Scientist: The target is a RimJ/RimL family protein N-acetyltransferase from Microbacteriaceae, possibly just one domain: MAVPFRGRGLLTEAAHAVVEFGFDSAPAGLGLVRIEWHAYAGNVASARVARRVGFHFEGTLRLGAAGRNGREDDWVAGMLVGDREKSPAWSILP

The starting binder is a nanobody: QVQLQESGGGLVAAGGSLRLSCAASGNGVRLIISGWYRQAPGKERELVASITIVGITDYADSVKGRFTISRDNAKNTVYLAMASLKPEDTAVYYCAAFIVDDRGRLILRLDGFNYWGQGTQVTVSS

A model of the two together, with the target as the first chain:
Amino acid sequence: MAVPFRGRGLLTEAAHAVVEFGFDSAPAGLGLVRIEWHAYAGNVASARVARRVGFHFEGTLRLGAAGRNGREDDWVAGMLVGDREKSPAWSILP
Amino acid sequence: QVQLQESGGGLVAAGGSLRLSCAASGNGVRLIISGWYRQAPGKERELVASITIVGITDYADSVKGRFTISRDNAKNTVYLAMASLKPEDTAVYYCAAFIVDDRGRLILRLDGFNYWGQGTQVTVSS
């Protein structure tokens, strides 16, 4: 479950708006060229949001994140400013 | 180094109001998504309210209509205005956030915040 926002629609809307703000030119935005998404491996709900927003899956970092009960595998995706292609297939999703 | 500092907690009578503040410090740091959590004795920490840098908000049902989250981007500060306080609002309130870090990276982690304050006690007497 996404902790900062309840409901998948609001979480997707928030992520989309944050990504748009990140890419927009200064001073309206941050002028970033790359934004990353991470989640503990197995968090399929978060991964579906990231794919819907337009992130491209990049891999699993073995024990790449600290979790409540020790280190866990970490899923990583990226999005670049100017990406116009639909997200490629994500190997960790159906 | 990023630090989140809460202030504004205290003892208040039922029906009263408090305003919590959370200031982020660190060169070049910007709050991107911020939230207030609370933990009452013997209970799990729960999300109270959240806000993005562009103003999208969410609230727990138990506080909707009584609490308002807001932000001041120039001060890197997020606020929680609490009105019509009830004894069941008694808890330690924690600020949490995602940021653009001092290397200019934005990492979205939608299953948990990376940065937390130390907490501020709110006690509502009956």
């Amino acid at each position: 479950m996404a902790v900062p926002f309840r409901g998948r629609g609001l979480l997707t809307e928030a992520a989309h708006a944050v990504v748009e703000f990140g890419f927009d030119s200064a001073p309206a935005g941050l002028g970033l060229v790359r934004i990353e998404w991470h989640a503990y491996a197995g968090n399929v709900a978060s991964a579906r949001v990231a794919r819907r927003v337009g992130f491209h899956f990049e891999g699993t970092l073995r024990l790449g994140a600290a979790g409540r009960n020790g280190r866990e595998d970490d899923w990583v995706a990226g999005m670049l400013v100017g990406d116009r292609e639909k997200s490629p297939a994500w190997s960790i999703l159906p | 180094q990023v630090q989140l500092q809460e202030s504004g907690g205290g003892l208040v009578a039922a029906g009263g109001s408090l305003r919590l503040s959370c200031a982020a410090s660190g060169n070049g740091v910007r709050l991107i998504i911020s939230g207030w959590y609370r933990q009452a004795p013997g209970k799990e920490r729960e999300l109270v309210a959240s806000i993005t840098i562009v103003g999208i908000t969410d609230y727990a049902d138990s506080v909707k209509g009584r609490f308002t989250i807001s932000r001041d981007n120039a001060k890197n500060t997020v606020y929680l205005a609490m009105a019509s306080l009830k004894p069941e609002d008694t808890a330690v309130y924690y600020c949490a956030a995602f940021i653009v870090d001092d290397r200019g990276r934005l990492i979205l982690r939608l299953d948990g915040f990376n940065y937390w304050g130390q907490g501020t006690q709110v006690t509502v007497s009956s």

Where do they meet?

Colleague: The binder's CDR3 pairs backbone to backbone with the target strand running from Ile35 to Tyr40. CDR1 and CDR2 cover a target helix bearing Ala14, Val18 and Phe21, and reach the loop around Phe5. Numbering is sequential along each chain, without an antibody scheme. All structures and outcomes here are computed, not measured.

Scientist: What happens with R30I and Y59K?

Colleague: The modelled interface improves, and this becomes the parent sequence. Binder position 30, in CDR1, still only grazes target Leu30, while position 59, in CDR2, keeps its backbone hydrogen bond to target Arg6. Binder Asp111 gains packing against target Asn43, but the mutated positions offer no clear explanation.

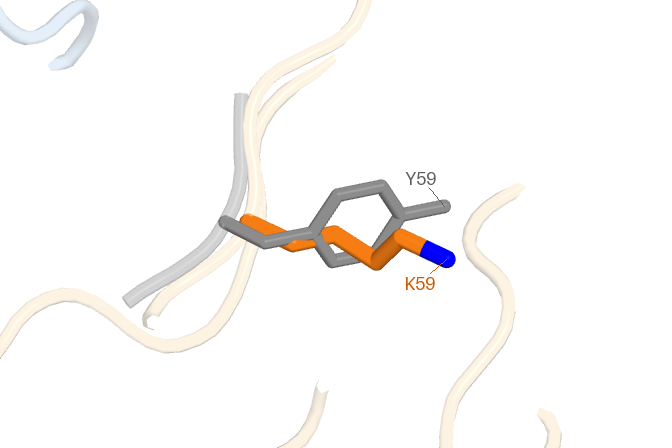
Y59K, with the old side chain gray and the new one orange; target residues, blue in close-ups, are too distant to appear here. Only one of the repeated predictions is pictured each time, with dashes for its possible hydrogen bonds; the description keeps to bonds found in a majority of the models.

Scientist: And I99V with G112D, in CDR3?

Colleague: The predicted effect is positive, so both enter the parent sequence. Neither residue at 99 steadily touches the target, while Asp112, unlike glycine, brushes target Ala2 and Tyr40. Contacts around the target's N-terminus rearrange. Replacing a flexible glycine may steady the loop, though neither mutation is isolated.

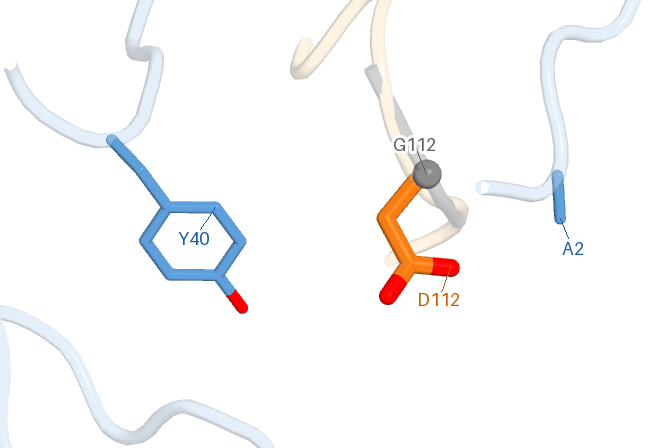
G112D beside target Ala2 and Tyr40.

Scientist: What about L106F and D111Y, also in CDR3?

Colleague: They are expected to reduce affinity sharply. Phe106 keeps leucine's contacts with target Leu32, Ile35 and Glu36, adding Val18 and Leu30. Tyr111 loses aspartate's hydrogen bond to target Asn43 and lies against Leu11, Ala45 and Ser46. Its bulk may fit poorly there, despite the new contacts.

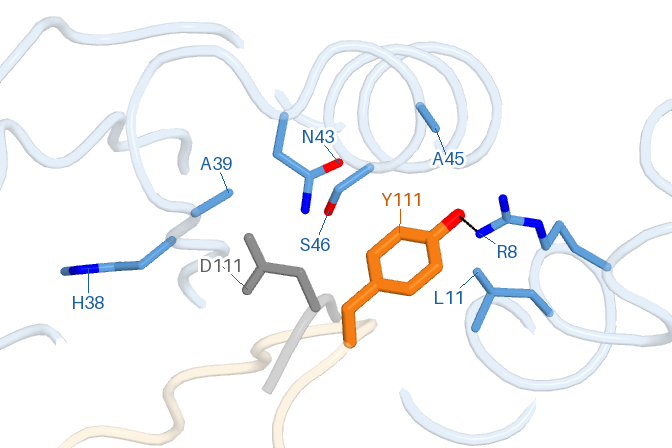
D111Y near target Leu11, Asn43, Ala45 and Ser46.

Scientist: How do T52I, I56V and I107N fare?

Colleague: The modelled interface deteriorates markedly. In CDR2, Ile52 keeps target Phe5 but trades Val18 for Ala14. The shorter Val56 loses Glu13 and Ala14 and hardly reaches Phe5. In CDR3, Asn107 still meets target His38. Poorer coverage of the helix could contribute, but the three effects are entangled.

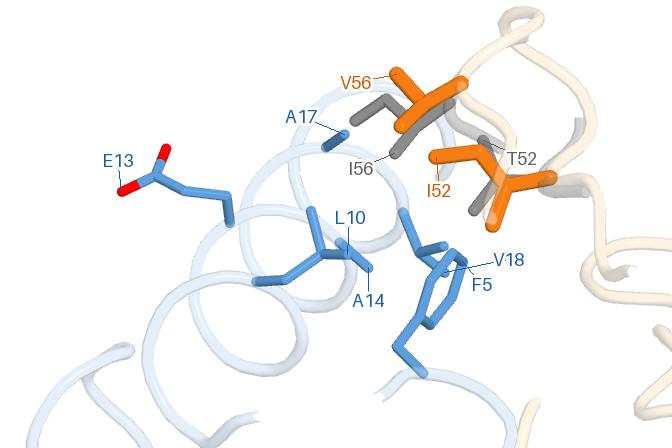
T52I and I56V near target Phe5, Glu13, Ala14 and Val18.

Scientist: Suppose the step is L106H with L108V.

Colleague: The predicted effect is strongly negative, and the binder cannot be placed reliably, so its new contacts are unknown. Both parent leucines pack against target Ile35 and hydrogen-bond to the strand's backbone. Histidine is more polar and valine shorter, so either might undermine that hydrophobic seam.

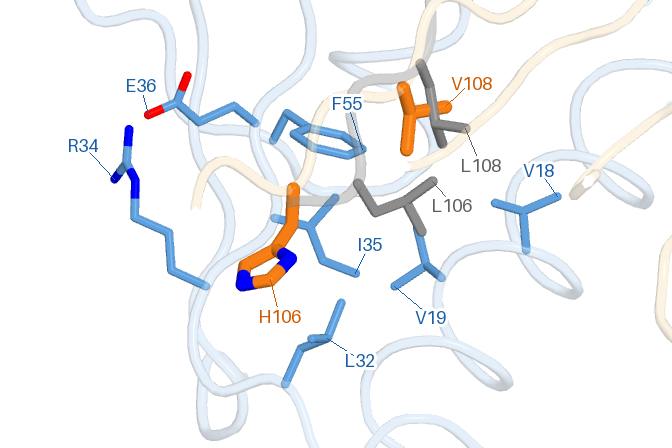
L106H and L108V with target Leu32, Ile35 and Glu36.

Scientist: What do K59Y, F98D and F113Y do?

Colleague: They are expected to enhance affinity, and all three join the parent sequence. The restored Tyr59 loses the backbone bond to target Arg6, and CDR3 positions 98 and 113 withdraw from target Pro4. Elsewhere, binder Leu47 gains target Pro4, Ile107 gains Glu36, and Leu108 gains Val18. The benefit may be indirect, through better seating of CDR3.

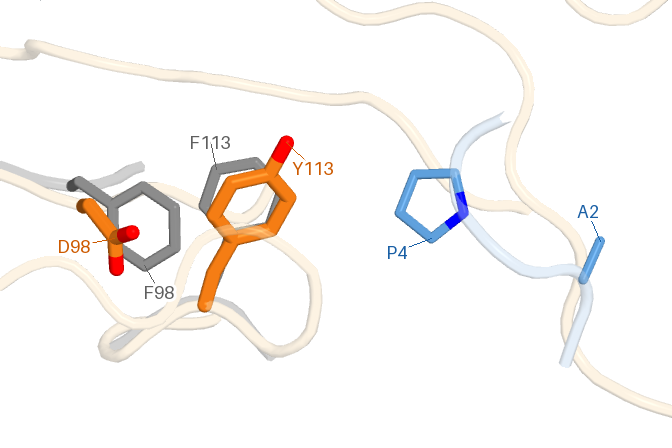
F98D and F113Y near target Ala2 and Pro4.

Scientist: And V54L with L106R?

Colleague: Here the modelled interface deteriorates badly. CDR2 position 54 leaves target Phe21 for Ala17. Arg106 retains the backbone bond to target Glu36 and the packing on Leu32 and Ile35, but brings a charge to that nonpolar patch. Either the charge or the lost aromatic contact could be costly.

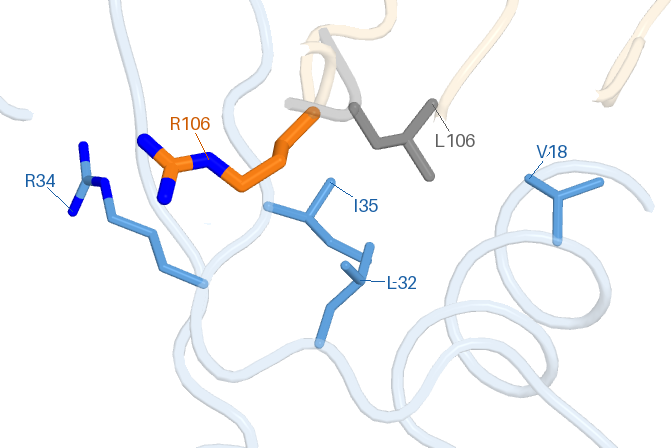
L106R near target Val18, Leu32, Arg34 and Ile35.

Scientist: Where do I30Y, D58V and L108S lead?

Colleague: To a large negative predicted effect, with the binder shifting. Tyr30 packs against target Leu30, but Val58 in CDR2 loses Phe5 and only skims Leu10. Ser108 keeps the backbone bonds to target Glu36 and His38 while losing Val18 and Ile35. Strand pairing without that hydrophobic packing may be insufficient.

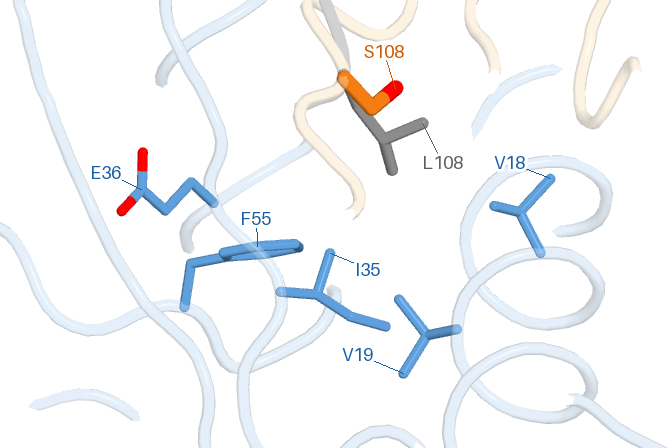
L108S near target Val18, Ile35 and Glu36.

Scientist: What comes of I56K and Y59W?

Colleague: The predicted effect is neutral, so the parent sequence stays. Lys56 keeps target Ala14 and adds Glu13, and its long aliphatic stem may substitute for isoleucine. Trp59, like tyrosine, only grazes target Arg6. Binder Asp111 loses its hydrogen bond to target Asn43 without an evident net cost.

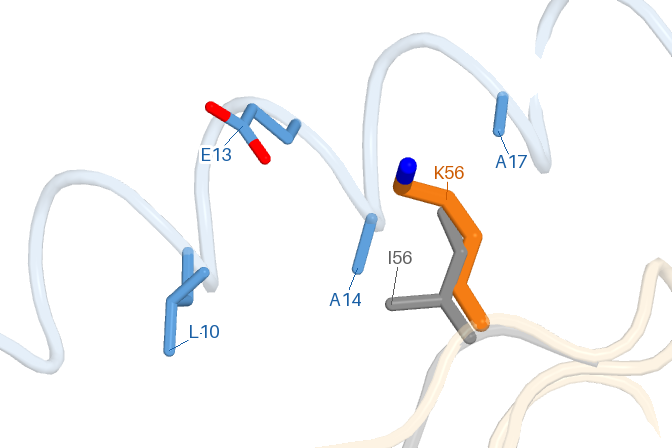
I56K near target Glu13 and Ala14.

Scientist: How about L106M and L110F in CDR3?

Colleague: Expected affinity is essentially unchanged. Met106 reproduces leucine's contacts. Phe110 keeps target Ala15, Trp37 and Val49 and adds Leu11 and Ala50. Both sites seem to accept other sizeable hydrophobic residues, without rewarding the extra contact.

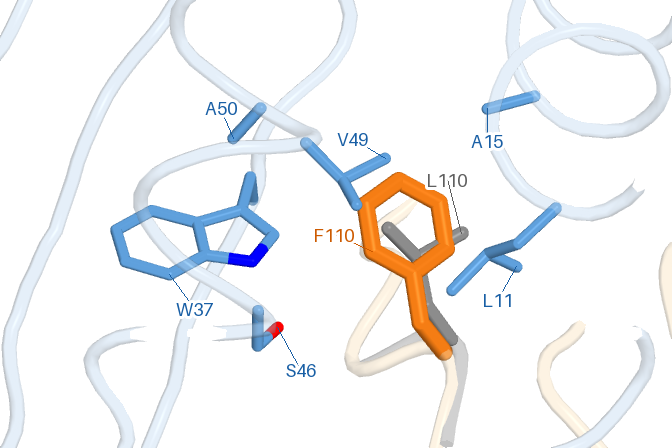
L110F among target Leu11, Ala15, Trp37, Val49 and Ala50.

Scientist: What follows from I30K and L108R?

Colleague: The pair is expected to reduce affinity greatly, and the binder moves. Lys30 packs against target Leu30. Arg108 loses Val18, Ile35 and both backbone bonds, merely brushing target residues including His38 and Ser46. A long, charged side chain probably cannot occupy leucine's nonpolar place.

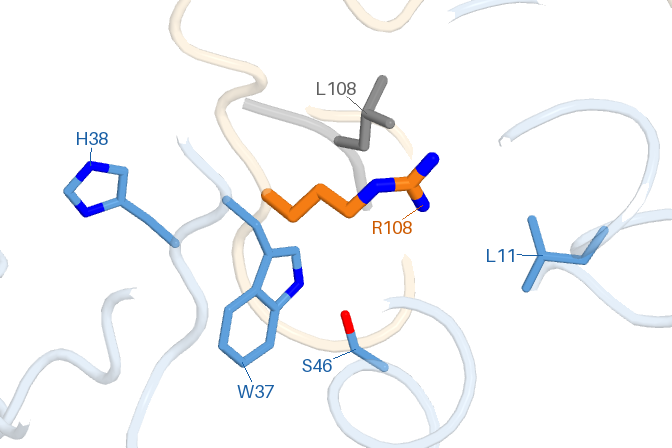
L108R near target Trp37, His38 and Ser46, with the old binder laid onto the new pose.

Scientist: And T52I combined with I30R?

Colleague: The modelled interface holds level. Arg30 stays at the fringe of target Leu30, while Ile52 keeps Ala14 and Val18 and adds Phe5. Since isoleucine is tolerated here, I56V or I107N looks likelier to explain the earlier loss, although the parent sequence differs.

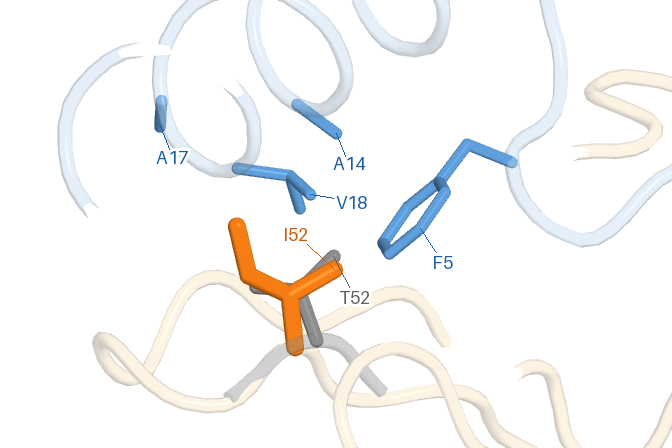
T52I near target Phe5, Ala14 and Val18.

Scientist: What is the outcome of D58N with I107T?

Colleague: Little changes in predicted affinity. Asn58 gives up aspartate's packing on target Phe5 and Leu10, and Thr107 keeps His38 but loses Glu36. Those lost contacts appear dispensable, which points further toward L108S in the step containing D58V.

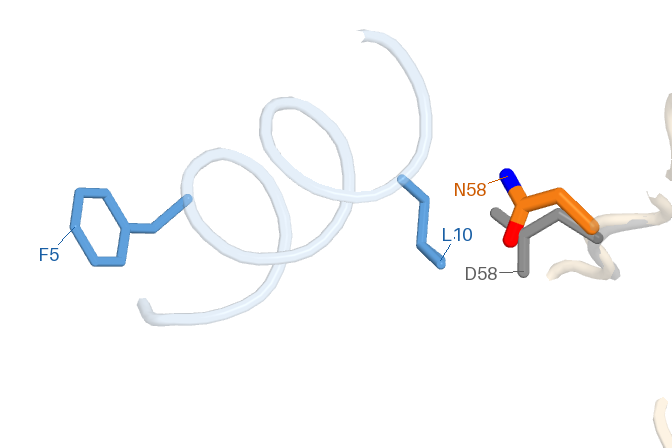
D58N near target Phe5 and Leu10.

Scientist: Take L106F, R109G and D111G together.

Colleague: Their predicted effect is about neutral. Phe106 adds target Val18, Gly22 and Leu30 to leucine's contacts. Gly109 loses the salt bridge to target Asp74 but forms backbone hydrogen bonds to Trp37 and Ser46, and Gly111 loses the bond to Asn43. Gains and losses may cancel. Still, tolerance of Phe106 here suggests that tyrosine's bulk at 111 drove the earlier drop.

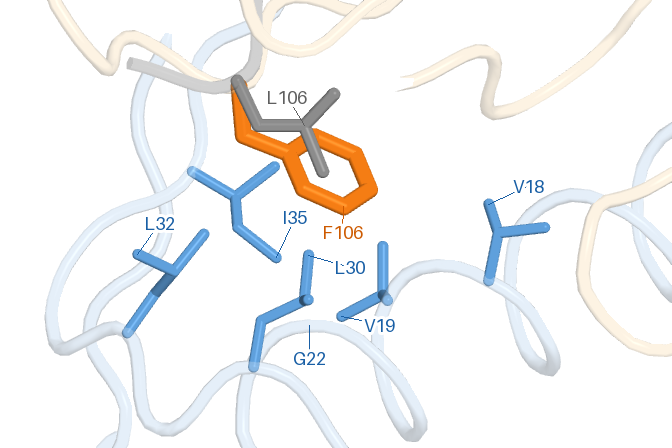
L106F among target Val18, Gly22, Leu30, Leu32 and Ile35.

Scientist: What about T52W, T57V and D112W?

Colleague: The modelled interface neither improves nor deteriorates appreciably. Trp52 adds target Phe5 and Leu11 to Ala14 and Val18, so there seems to be room for a large ring, though binder Ile33 loses target Val18. Val57 gives up a marginal contact with target Leu10, and Trp112 exchanges Tyr40 for Ala2.

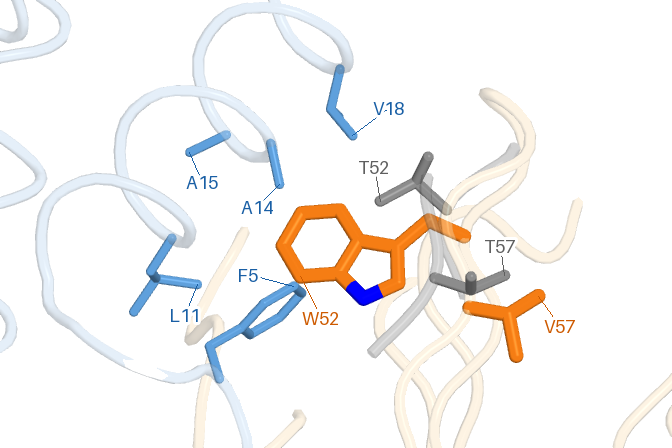
T52W and T57V near target Phe5, Leu11, Ala14 and Val18.

Scientist: And D58Y with D112Y?

Colleague: Affinity is expected to stay about the same. Tyr58 keeps target Leu10 but loses Phe5, while Tyr112 leaves Tyr40 and finds no steady partner. Neither position appears to need its negative charge.

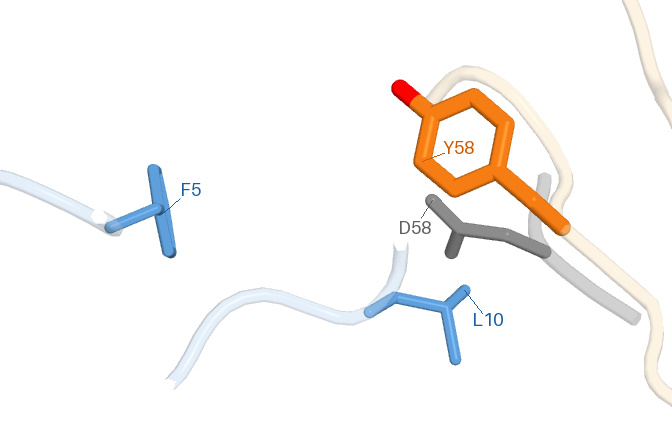
D58Y near target Phe5 and Leu10.

Scientist: What if I30R and V99I restore two starting residues?

Colleague: The predicted effect is negligible. Arg30 just skims target Phe21 and Leu30, and position 99 remains without steady contact. This hints that their original partner mutations mattered more, though the surrounding sequence has since changed.

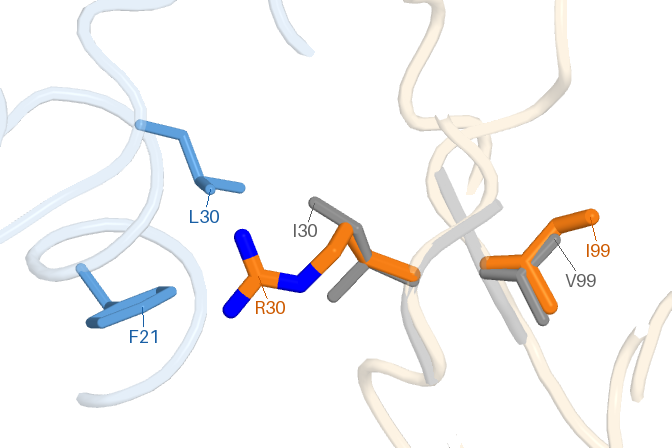
I30R and V99I, with target Phe21 and Leu30.

Scientist: How does the step with I30T, L108Q and L110V turn out?

Colleague: The modelled interface deteriorates severely, and the binder shifts. Thr30 remains peripheral. Gln108 keeps its backbone bonds but loses target Val18 and Ile35. Val110 keeps Trp37, gaining Ala39 and a backbone bond to His38, but loses Ala15 and Val49. Both CDR3 mutations probably leave hydrophobic surface poorly filled.

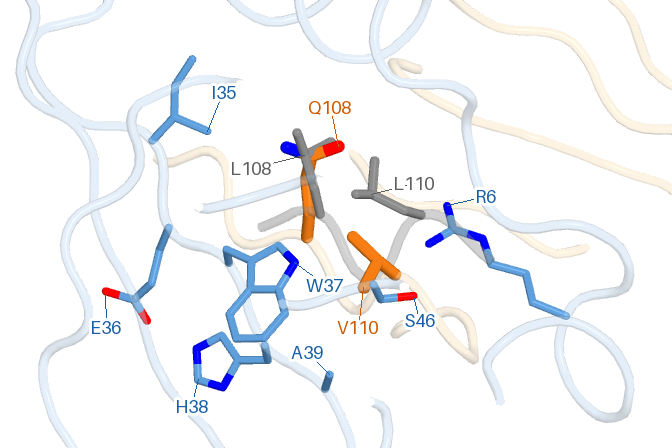
L108Q and L110V near target Ile35, Glu36, Trp37 and His38.

Scientist: Which design comes out best overall?

Colleague: The one carrying R30I, F98D, I99V, G112D and F113Y, with Tyr59 restored. It is expected to enhance affinity greatly over the start, and its predicted interface is confident: QVQLQESGGGLVAAGGSLRLSCAASGNGVILIISGWYRQAPGKERELVASITIVGITDYADSVKGRFTISRDNAKNTVYLAMASLKPEDTAVYYCAADVVDDRGRLILRLDDYNYWGQGTQVTVSS

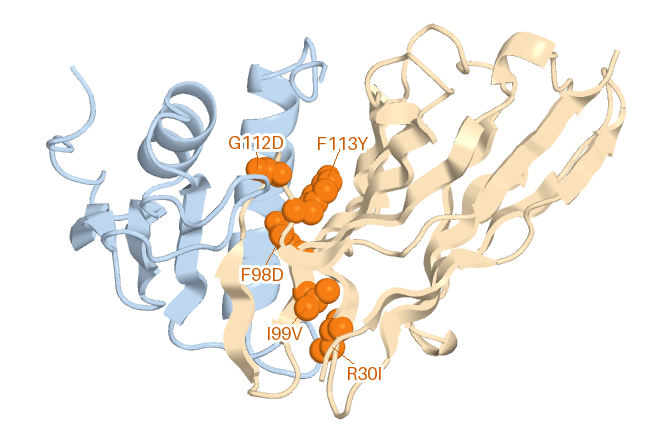
The whole final complex, with the target pale blue, the binder pale orange and side chains differing from the start as orange spheres.

Scientist: So what does this target want from a binder?

Colleague: The predictions favor a CDR3 paired with the backbone of target Glu36 and His38 and anchored by hydrophobic side chains. Binder Leu108, against target Val18 and Ile35, looks least replaceable: every step substituting it fares much worse, although it never changes alone. Position 106 suits leucine, methionine or phenylalanine against target Leu32 and Ile35, and 110 suits leucine or phenylalanine against Ala15, Trp37 and Val49.

The favored design also covers the target helix with binder Ile32, Ile33 and Thr52 on Val18, Ile53 and Val54 on Phe21, and Ile56 on Ala14. Binder positions 30, 52, 58 and 112 accept varied chemistry, and the improvements come from mutations at the interface's margins, perhaps by settling the loops.

The predictions argue against polar or charged residues at 106 and 108, shorter ones at 108 and 110, and a bulky ring at 111, with weaker cautions against V54L, I56V and I107N. They favor keeping the hydrophobic anchors seated over simply adding contacts.